Client: Which surface does this antibody Fv cover on its target, the RCK C-terminal domain-containing protein of an Actinomycetes bacterium?

Target: MAVTLLSPTAGGILEDLIDPSKGLEVVERPVRDDEIGTAPTALTEHGNLVLSIKRDGLNHRFDSLDITLLERGDTLVVIRHRPEGTS

Starting Fv: VH: EVQLVESGGGLVQPGGSLRLSCAASGFTSDKNYQHWVRQAPGKGLEWVSAIGSSSRSTYYADSVKGRFTISRDNSKNTLYLQMNSLRAEDTAVYYCARPVKSPHVPRHLMYVWGQGTLVTVSS VL: DIQMTQSPSSLSASVGDRVTITCQASQDILLLLNWYQQKPGKAPKLLIYDASKLMTGVPSRFSGSGSGTDFTFTISSLQPEDIATYYCQQAARLPWTFGQGTKVEIK

Modelled complex:
Amino acid sequence: MAVTLLSPTAGGILEDLIDPSKGLEVVERPVRDDEIGTAPTALTEHGNLVLSIKRDGLNHRFDSLDITLLERGDTLVVIRHRPEGTS
Amino acid sequence: EVQLVESGGGLVQPGGSLRLSCAASGFTSDKNYQHWVRQAPGKGLEWVSAIGSSSRSTYYADSVKGRFTISRDNSKNTLYLQMNSLRAEDTAVYYCARPVKSPHVPRHLMYVWGQGTLVTVSS
Amino acid sequence: DIQMTQSPSSLSASVGDRVTITCQASQDILLLLNWYQQKPGKAPKLLIYDASKLMTGVPSRFSGSGSGTDFTFTISSLQPEDIATYYCQQAARLPWTFGQGTKVEIK
Repeated sequence: MAVTLLSPTAGGILEDLIDPSKGLEVVERPVRDDEIGTAPTALTEHGNLVLSIKRDGLNHRFDSLDITLLERGDTLVVIRHRPEGTS
Repeated sequence: EVQLVESGGGLVQPGGSLRLSCAASGFTSDKNYQHWVRQAPGKGLEWVSAIGSSSRSTYYADSVKGRFTISRDNSKNTLYLQMNSLRAEDTAVYYCARPVKSPHVPRHLMYVWGQGTLVTVSS
Repeated sequence: DIQMTQSPSSLSASVGDRVTITCQASQDILLLLNWYQQKPGKAPKLLIYDASKLMTGVPSRFSGSGSGTDFTFTISSLQPEDIATYYCQQAARLPWTFGQGTKVEIK
């Protein structure tokens, strides 16, 4: 709510994230084997914008200094394009 | 300033073993990867191994996999590299690189490097 | 693995000259590129992180630019103490990989 008042553009992006008709989804999933040892920001190359990483039961925002490269057992929260055939 | 000191290098015959240590003089992050990097005489830098926030998150260059074991002891603030079945091509200066939260730049994680320890594998 | 191709392998320049070193990554590494200086018998010293950000205490004659796959390191006015070998390094994923190095000498 406050984001929309301070930045209408940022508010519009947030509304697109929660609207399933806009083709985006927020997914919580385990890290894949081919992602281990990769910086979270580098996953953008494969259409995954990382919002947070769960490690050892703790959530870390994407800007946390405690997560610079992904490890086995991490759980990611990512924004991605909704797969074809999904509403 | 955090300083890293590697030790444990020396002259060893092929097939031998050495254990390298990397002790830190101050606080280092135990939540980020810690690394070993080596440099053969007159050559460039080659990454060797890394250990993550979990001691089970260990990674190795193909050239050393199965022969080297990275480990750490957080109570001693020390990173280790156990090197077995050493070969002539393992001859190099071995550096540790460990993450430190910068005291001078907010929200900056920097890697500090030690001075290196020489490993010579020769008959 | 991400391959880092650095050029030239060596160069010779006069004091005061502008020196340029390039580094190319085999895949997109965004801004996750470091530049190191190494003098004979010494450990590598980090000069530039995140492609363009200077480490504390590094003289302003050193700079870096680029993103993605193509990166440039520049010494705007070469000084005698800048004689060293310079390396680029990607930090986007394990294994860390380094350029082959550029040996900089004074004519």

Consultant: Mostly two loops. VH covers Asp63 to Glu71 and reaches the strand residue Arg55, while VL covers Gly37 to Ala39 and the helical Thr41 and Glu45. The patch mixes acidic side chains, exposed backbone and hydrophobic Ile36, Leu65 and Leu69. Binder residues are marked VH or VL and numbered sequentially along each chain; all others are the target's. Every structure and binding effect here comes from computation, not measurement. The baseline is the best design so far.

Client: What do VH p.Lys31Ser, p.Ser53Lys and p.Leu109Ala do with VL p.Ala91Gly?

Consultant: They are predicted to be deleterious. VH Ser31 lacks lysine's salt bridge to Asp66, and VH Lys53 loses serine's hydrogen bonds to Arg55 and Glu71. The other mutations trim marginal contacts, so the polar losses may matter more.

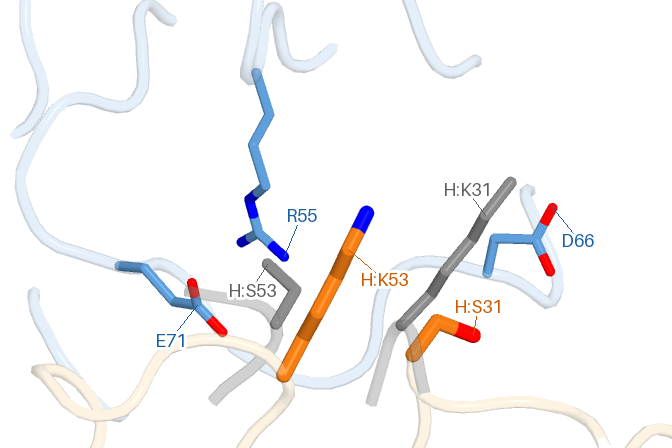
VH p.Lys31Ser and p.Ser53Lys near Arg55, Asp66 and Glu71, with old side chains gray, new ones orange and target residues blue. In every panel, a dashed line is a polar contact in that particular model; only those that persist from model to model count as bonds in the text.

Client: And VH p.Gly52Asn with VL p.Leu30Tyr and p.Ala92Arg?

Consultant: The prediction is deleterious, and no reliable binding mode emerges. In the baseline, VL Leu30 rests against Thr41 and VL Ala92 pairs backbones with Ala39. Every replacement is larger, so crowding is plausible.

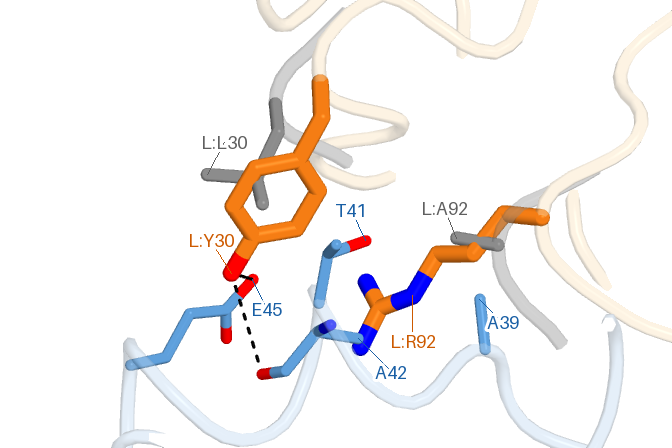
VL p.Ala92Arg and p.Leu30Tyr with Ala39, Thr41, Ala42 and Glu45.

Client: How about VH p.Tyr59Phe and p.His108Asn?

Consultant: This pair is predicted to be beneficial and becomes the baseline. VH Phe59 keeps the contact with Ile36, which needs no hydroxyl, while VH Asn108 only grazes Leu65 and Asp66. VH Arg107 settles against Leu65, but other contacts lapse, leaving the gain hard to explain.

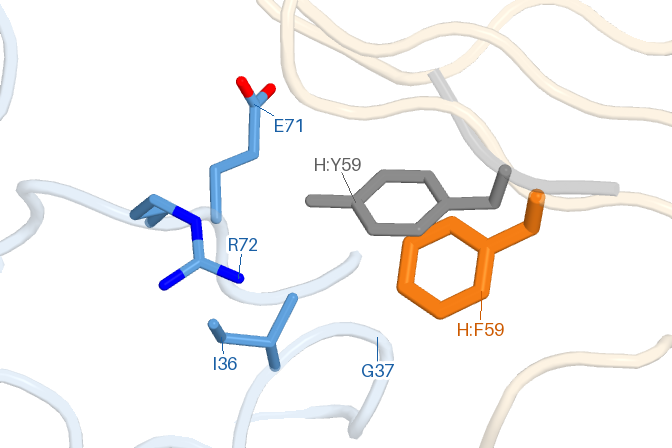
VH p.Tyr59Phe beside Ile36 and Gly37.

Client: What about VH p.Lys31Ser, p.Asn32Thr, p.Lys101Glu and p.Asn108His?

Consultant: That mutant is predicted to be deleterious. VH Thr32 still hydrogen-bonds to Thr68 but loses asparagine's packing there and its bond to the Asp66 backbone, which VH Ser31 picks up. VH His108 replaces VH Arg107 against Leu65. VH Glu101 makes no stable contact, though its charge may suit this acidic loop poorly.

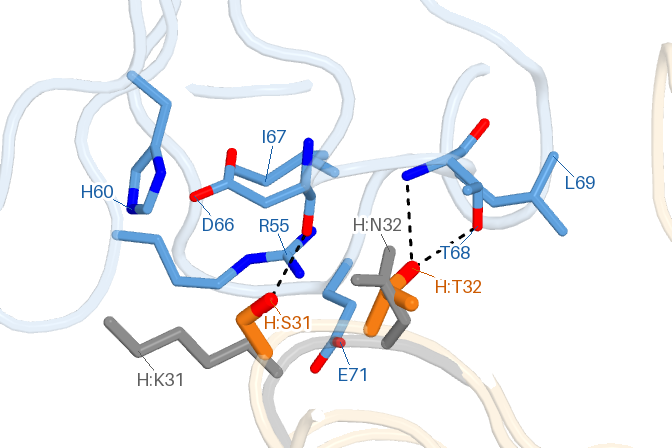
VH p.Asn32Thr and p.Lys31Ser near Arg55, Asp66 and Thr68.

Client: Suppose we combine VH p.Ser57Leu and p.Asn108Gly with VL p.Leu32Ser?

Consultant: The predicted effect is deleterious. In CDR-H2, VH Leu57 trades a hydrogen bond to Glu71 for packing against Ile36 and Glu71, probably a poor exchange beside a carboxylate. New bonds from VL Ser32 to Thr41 and from CDR-H3 to the Leu65 backbone apparently do not compensate.

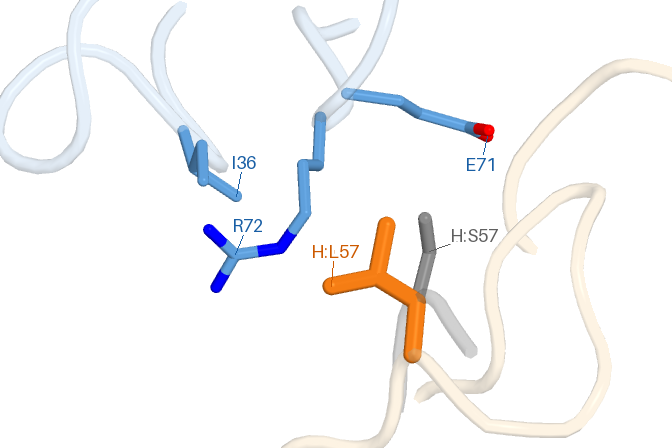
VH p.Ser57Leu with Ile36, Glu71 and Arg72.

Client: And VH p.Ser57Leu with VL p.Leu32Phe and p.Arg93Gln?

Consultant: These are predicted to be strongly deleterious, leaving no dependable model of the complex. Leucine cannot hydrogen-bond to Glu71, VL Phe32 adds bulk where leucine skims Ala39, Thr41 and Ala42, and VL Gln93 removes a charge beside Thr38. Any could contribute.

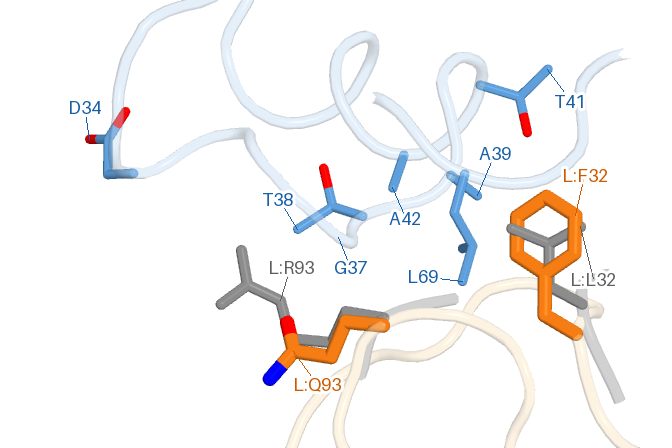
VL p.Arg93Gln and p.Leu32Phe near Thr38, Ala39, Thr41 and Ala42.

Client: What follows from VH p.Ser54Tyr and VL p.Arg93Tyr?

Consultant: They are predicted to be neutral, so the baseline stays. VH Tyr54 gives up a backbone bond to Glu71 and leans on Asp56. VL Tyr93 keeps the Thr38 contact and reaches Ala42, suggesting room for a ring.

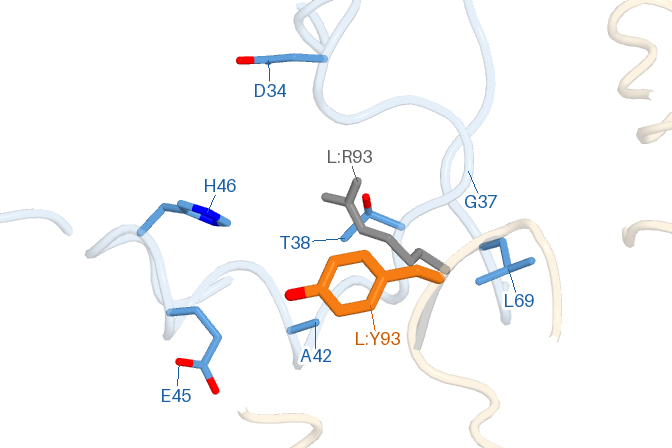
VL p.Arg93Tyr near Thr38 and Ala42.

Client: And VH p.Lys31Asn, p.Phe59Tyr and p.Asn108His?

Consultant: The prediction is neutral. VH Asn31 retains the bond to Arg55, which uses the binder's backbone. VH Tyr59 loosens against Ile36, while VH His108 packs against Leu65. Two of these undo the earlier beneficial pair, so its advantage may depend on context.

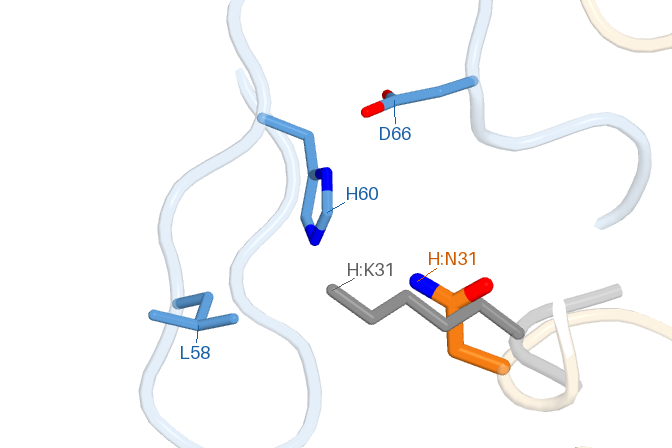
VH p.Lys31Asn near Leu58, His60 and Asp66.

Client: How do VH p.Gly52Lys and p.Ser57Tyr fare with VL p.Asp28Tyr?

Consultant: They are predicted to be deleterious. VH Lys52 gains a salt bridge to Glu71 but approaches the like-charged Arg55, and VH Tyr57 abandons its Glu71 bond to lie against Arg72. VL Tyr28 removes a repulsion with Glu45. The binder shifts, perhaps because CDR-H2 is crowded.

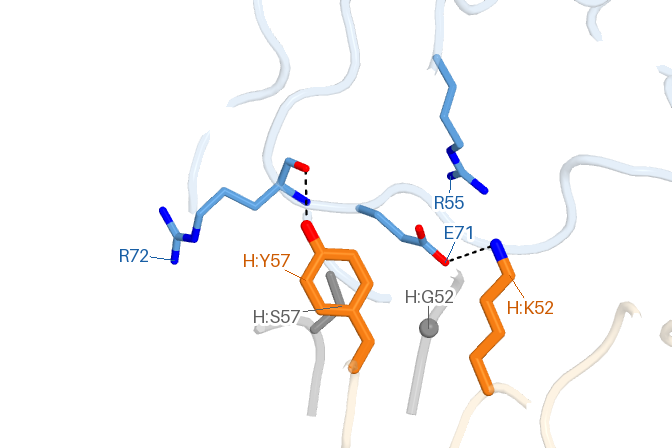
VH p.Ser57Tyr and p.Gly52Lys with Arg55, Glu71 and Arg72.

Client: What about VH p.Ser53Gln with VL p.Leu94Asp?

Consultant: Their predicted effect is deleterious. VH Gln53 reaches Arg55 and the Asp66 backbone but loses serine's side-chain bond to Glu71, and the binder moves. VL Asp94 keeps its backbone bond to Gly37 yet leaves Leu69, a hydrophobic neighbor that probably disfavors a charge.

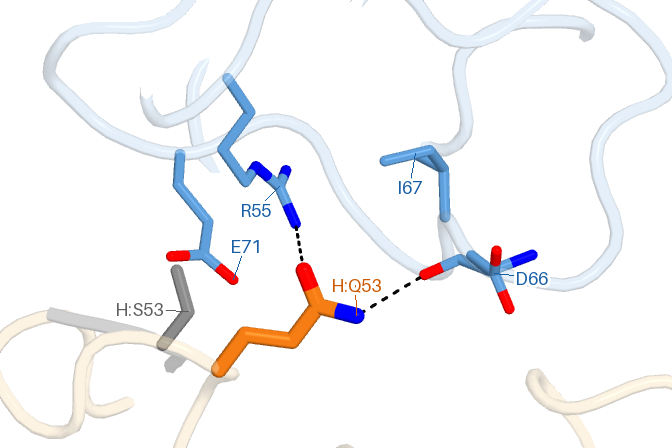
VH p.Ser53Gln among Arg55, Asp66 and Glu71.

Client: And VH p.Tyr33Arg with VL p.Ala92Arg?

Consultant: This is predicted to be strongly deleterious, with no trustworthy placement of the binder. The baseline's VH Tyr33 lies against Leu69 and Glu71 and hydrogen-bonds to the Leu70 backbone, a fit arginine may not reproduce. VL Arg92 appears in an earlier unplaced mutant too, so either could be responsible.

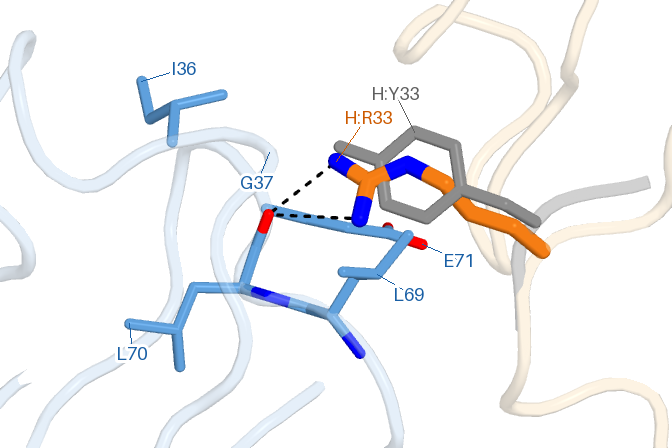
VH p.Tyr33Arg near Leu69, Leu70 and Glu71.

Client: How about VH p.Val105Trp and p.Asn108Lys with VL p.Asp28Pro and p.Arg93Lys?

Consultant: The set is predicted to be beneficial and is carried forward. VL Pro28 packs against Glu45 where aspartate brought a like charge, and VL Leu30 joins it. That relief may explain the gain, since both lysines contact the target only lightly and VH Trp105 has no stable partner.

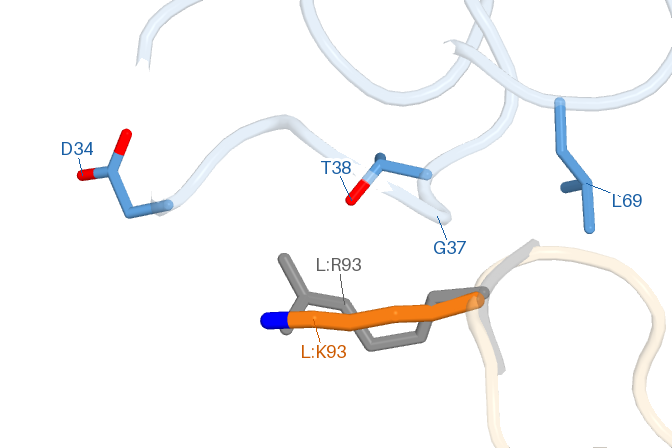
VL p.Arg93Lys near Asp34, Gly37 and Thr38.

Client: What do VH p.Ser54His and VL p.Leu30Asn and p.Leu94Tyr do?

Consultant: They are predicted to be strongly deleterious. VH His54 hydrogen-bonds to Asp56, and VL Asn30 to Thr41 and Glu45. However, VL Asn30 loses leucine's packing on Thr41, and VL Tyr94 its packing on Gly37. Leucine may fit better, though the contacts hardly explain so large a drop.

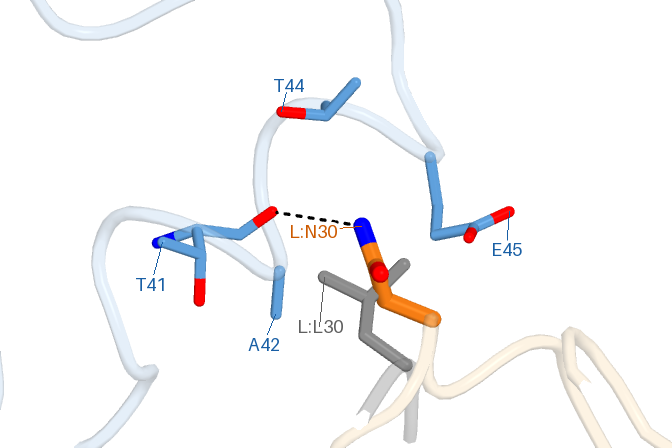
VL p.Leu30Asn beside Thr41 and Glu45.

Client: And VH p.Lys108Asn, p.Met110Leu and p.Tyr111Asp?

Consultant: These CDR-H3 mutations are predicted to be beneficial and enter the baseline. VH Asn108 brushes Thr68, while the other two make no lasting contact. The binder shifts: VH Tyr33 gains a bond to Glu71 and VH Phe59 reaches Gly37, as VH Lys31 and Asn32 lose bonds. The effect may be indirect, through loop shape.

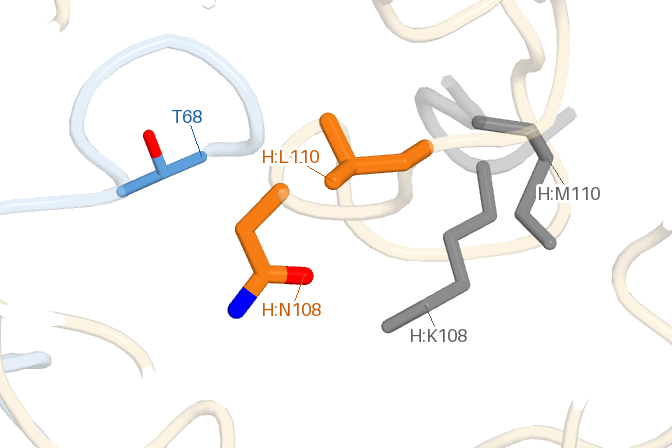
VH p.Lys108Asn and p.Met110Leu with Thr68, the old binder laid onto the new pose.

Client: What about VH p.Lys31Ser, p.Pro99Asn and p.Pro103Ile?

Consultant: The prediction is beneficial, and they are kept. VH positions 31 and 99 have no stable contact before or after, and VH Ile103 skims Leu65 as proline did. Elsewhere, VH Lys101 forms a salt bridge with Asp66, VH Ser55 bonds to Glu71 and VH Asn32 to the Leu65 backbone. Removing prolines may let CDR-H3 settle differently.

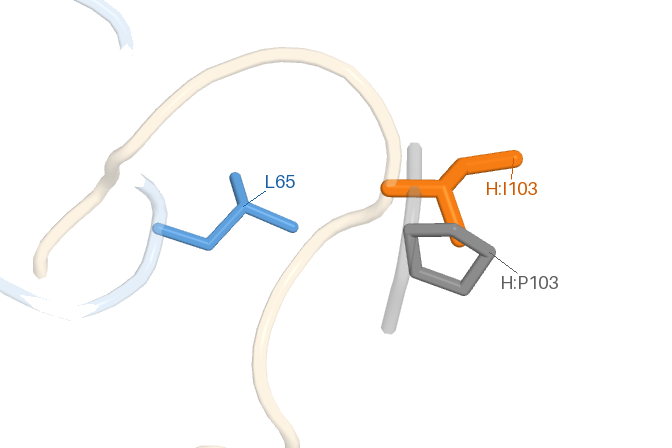
VH p.Pro103Ile beside Leu65.

Client: Which design is best overall?

Consultant: That last mutant, predicted to be far better than the start, with a confidently modelled interface: VH: EVQLVESGGGLVQPGGSLRLSCAASGFTSDSNYQHWVRQAPGKGLEWVSAIGSSSRSTFYADSVKGRFTISRDNSKNTLYLQMNSLRAEDTAVYYCARNVKSIHWPRNLLDVWGQGTLVTVSS VL: DIQMTQSPSSLSASVGDRVTITCQASQPILLLLNWYQQKPGKAPKLLIYDASKLMTGVPSRFSGSGSGTDFTFTISSLQPEDIATYYCQQAAKLPWTFGQGTKVEIK

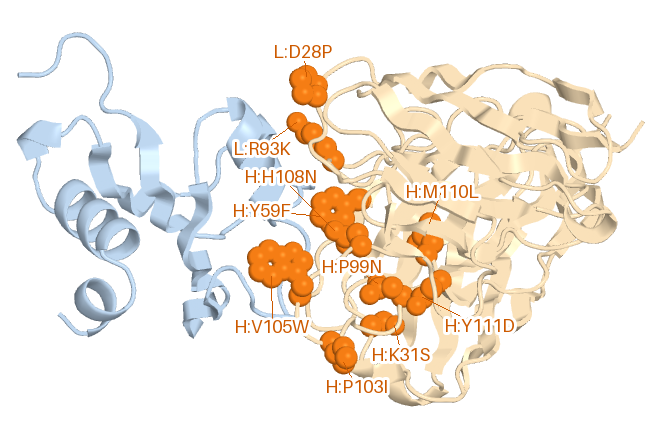
The final complex, with the target pale blue, the binder pale orange and side chains differing from the start as orange spheres.

Client: So what does this target want?

Consultant: The predictions favor hydroxyls around Glu71, from VH Tyr33, Ser55 and Ser57, and a positive VH Lys101 opposite Asp66. VH Asn32 and Asn108 supply amides along the loop from Leu65 to Thr68, while VH Trp105 and Pro106 cover Phe62 to Leu65. Hydrophobic VH Phe59 and VL Leu94 suit Ile36 and Leu69, and VL Ala92 and Leu94 pair with the backbone of Ala39 and Gly37. Near Glu45, nonpolar VL Pro28 and Leu30 are favored.

Because the mutations come in groups, the cautions are inferences: avoid enlarging VH positions 52, 53 and 57 or VL position 92, replacing VH Tyr33 or VL Leu30 and Leu94, and placing acids against the target's own.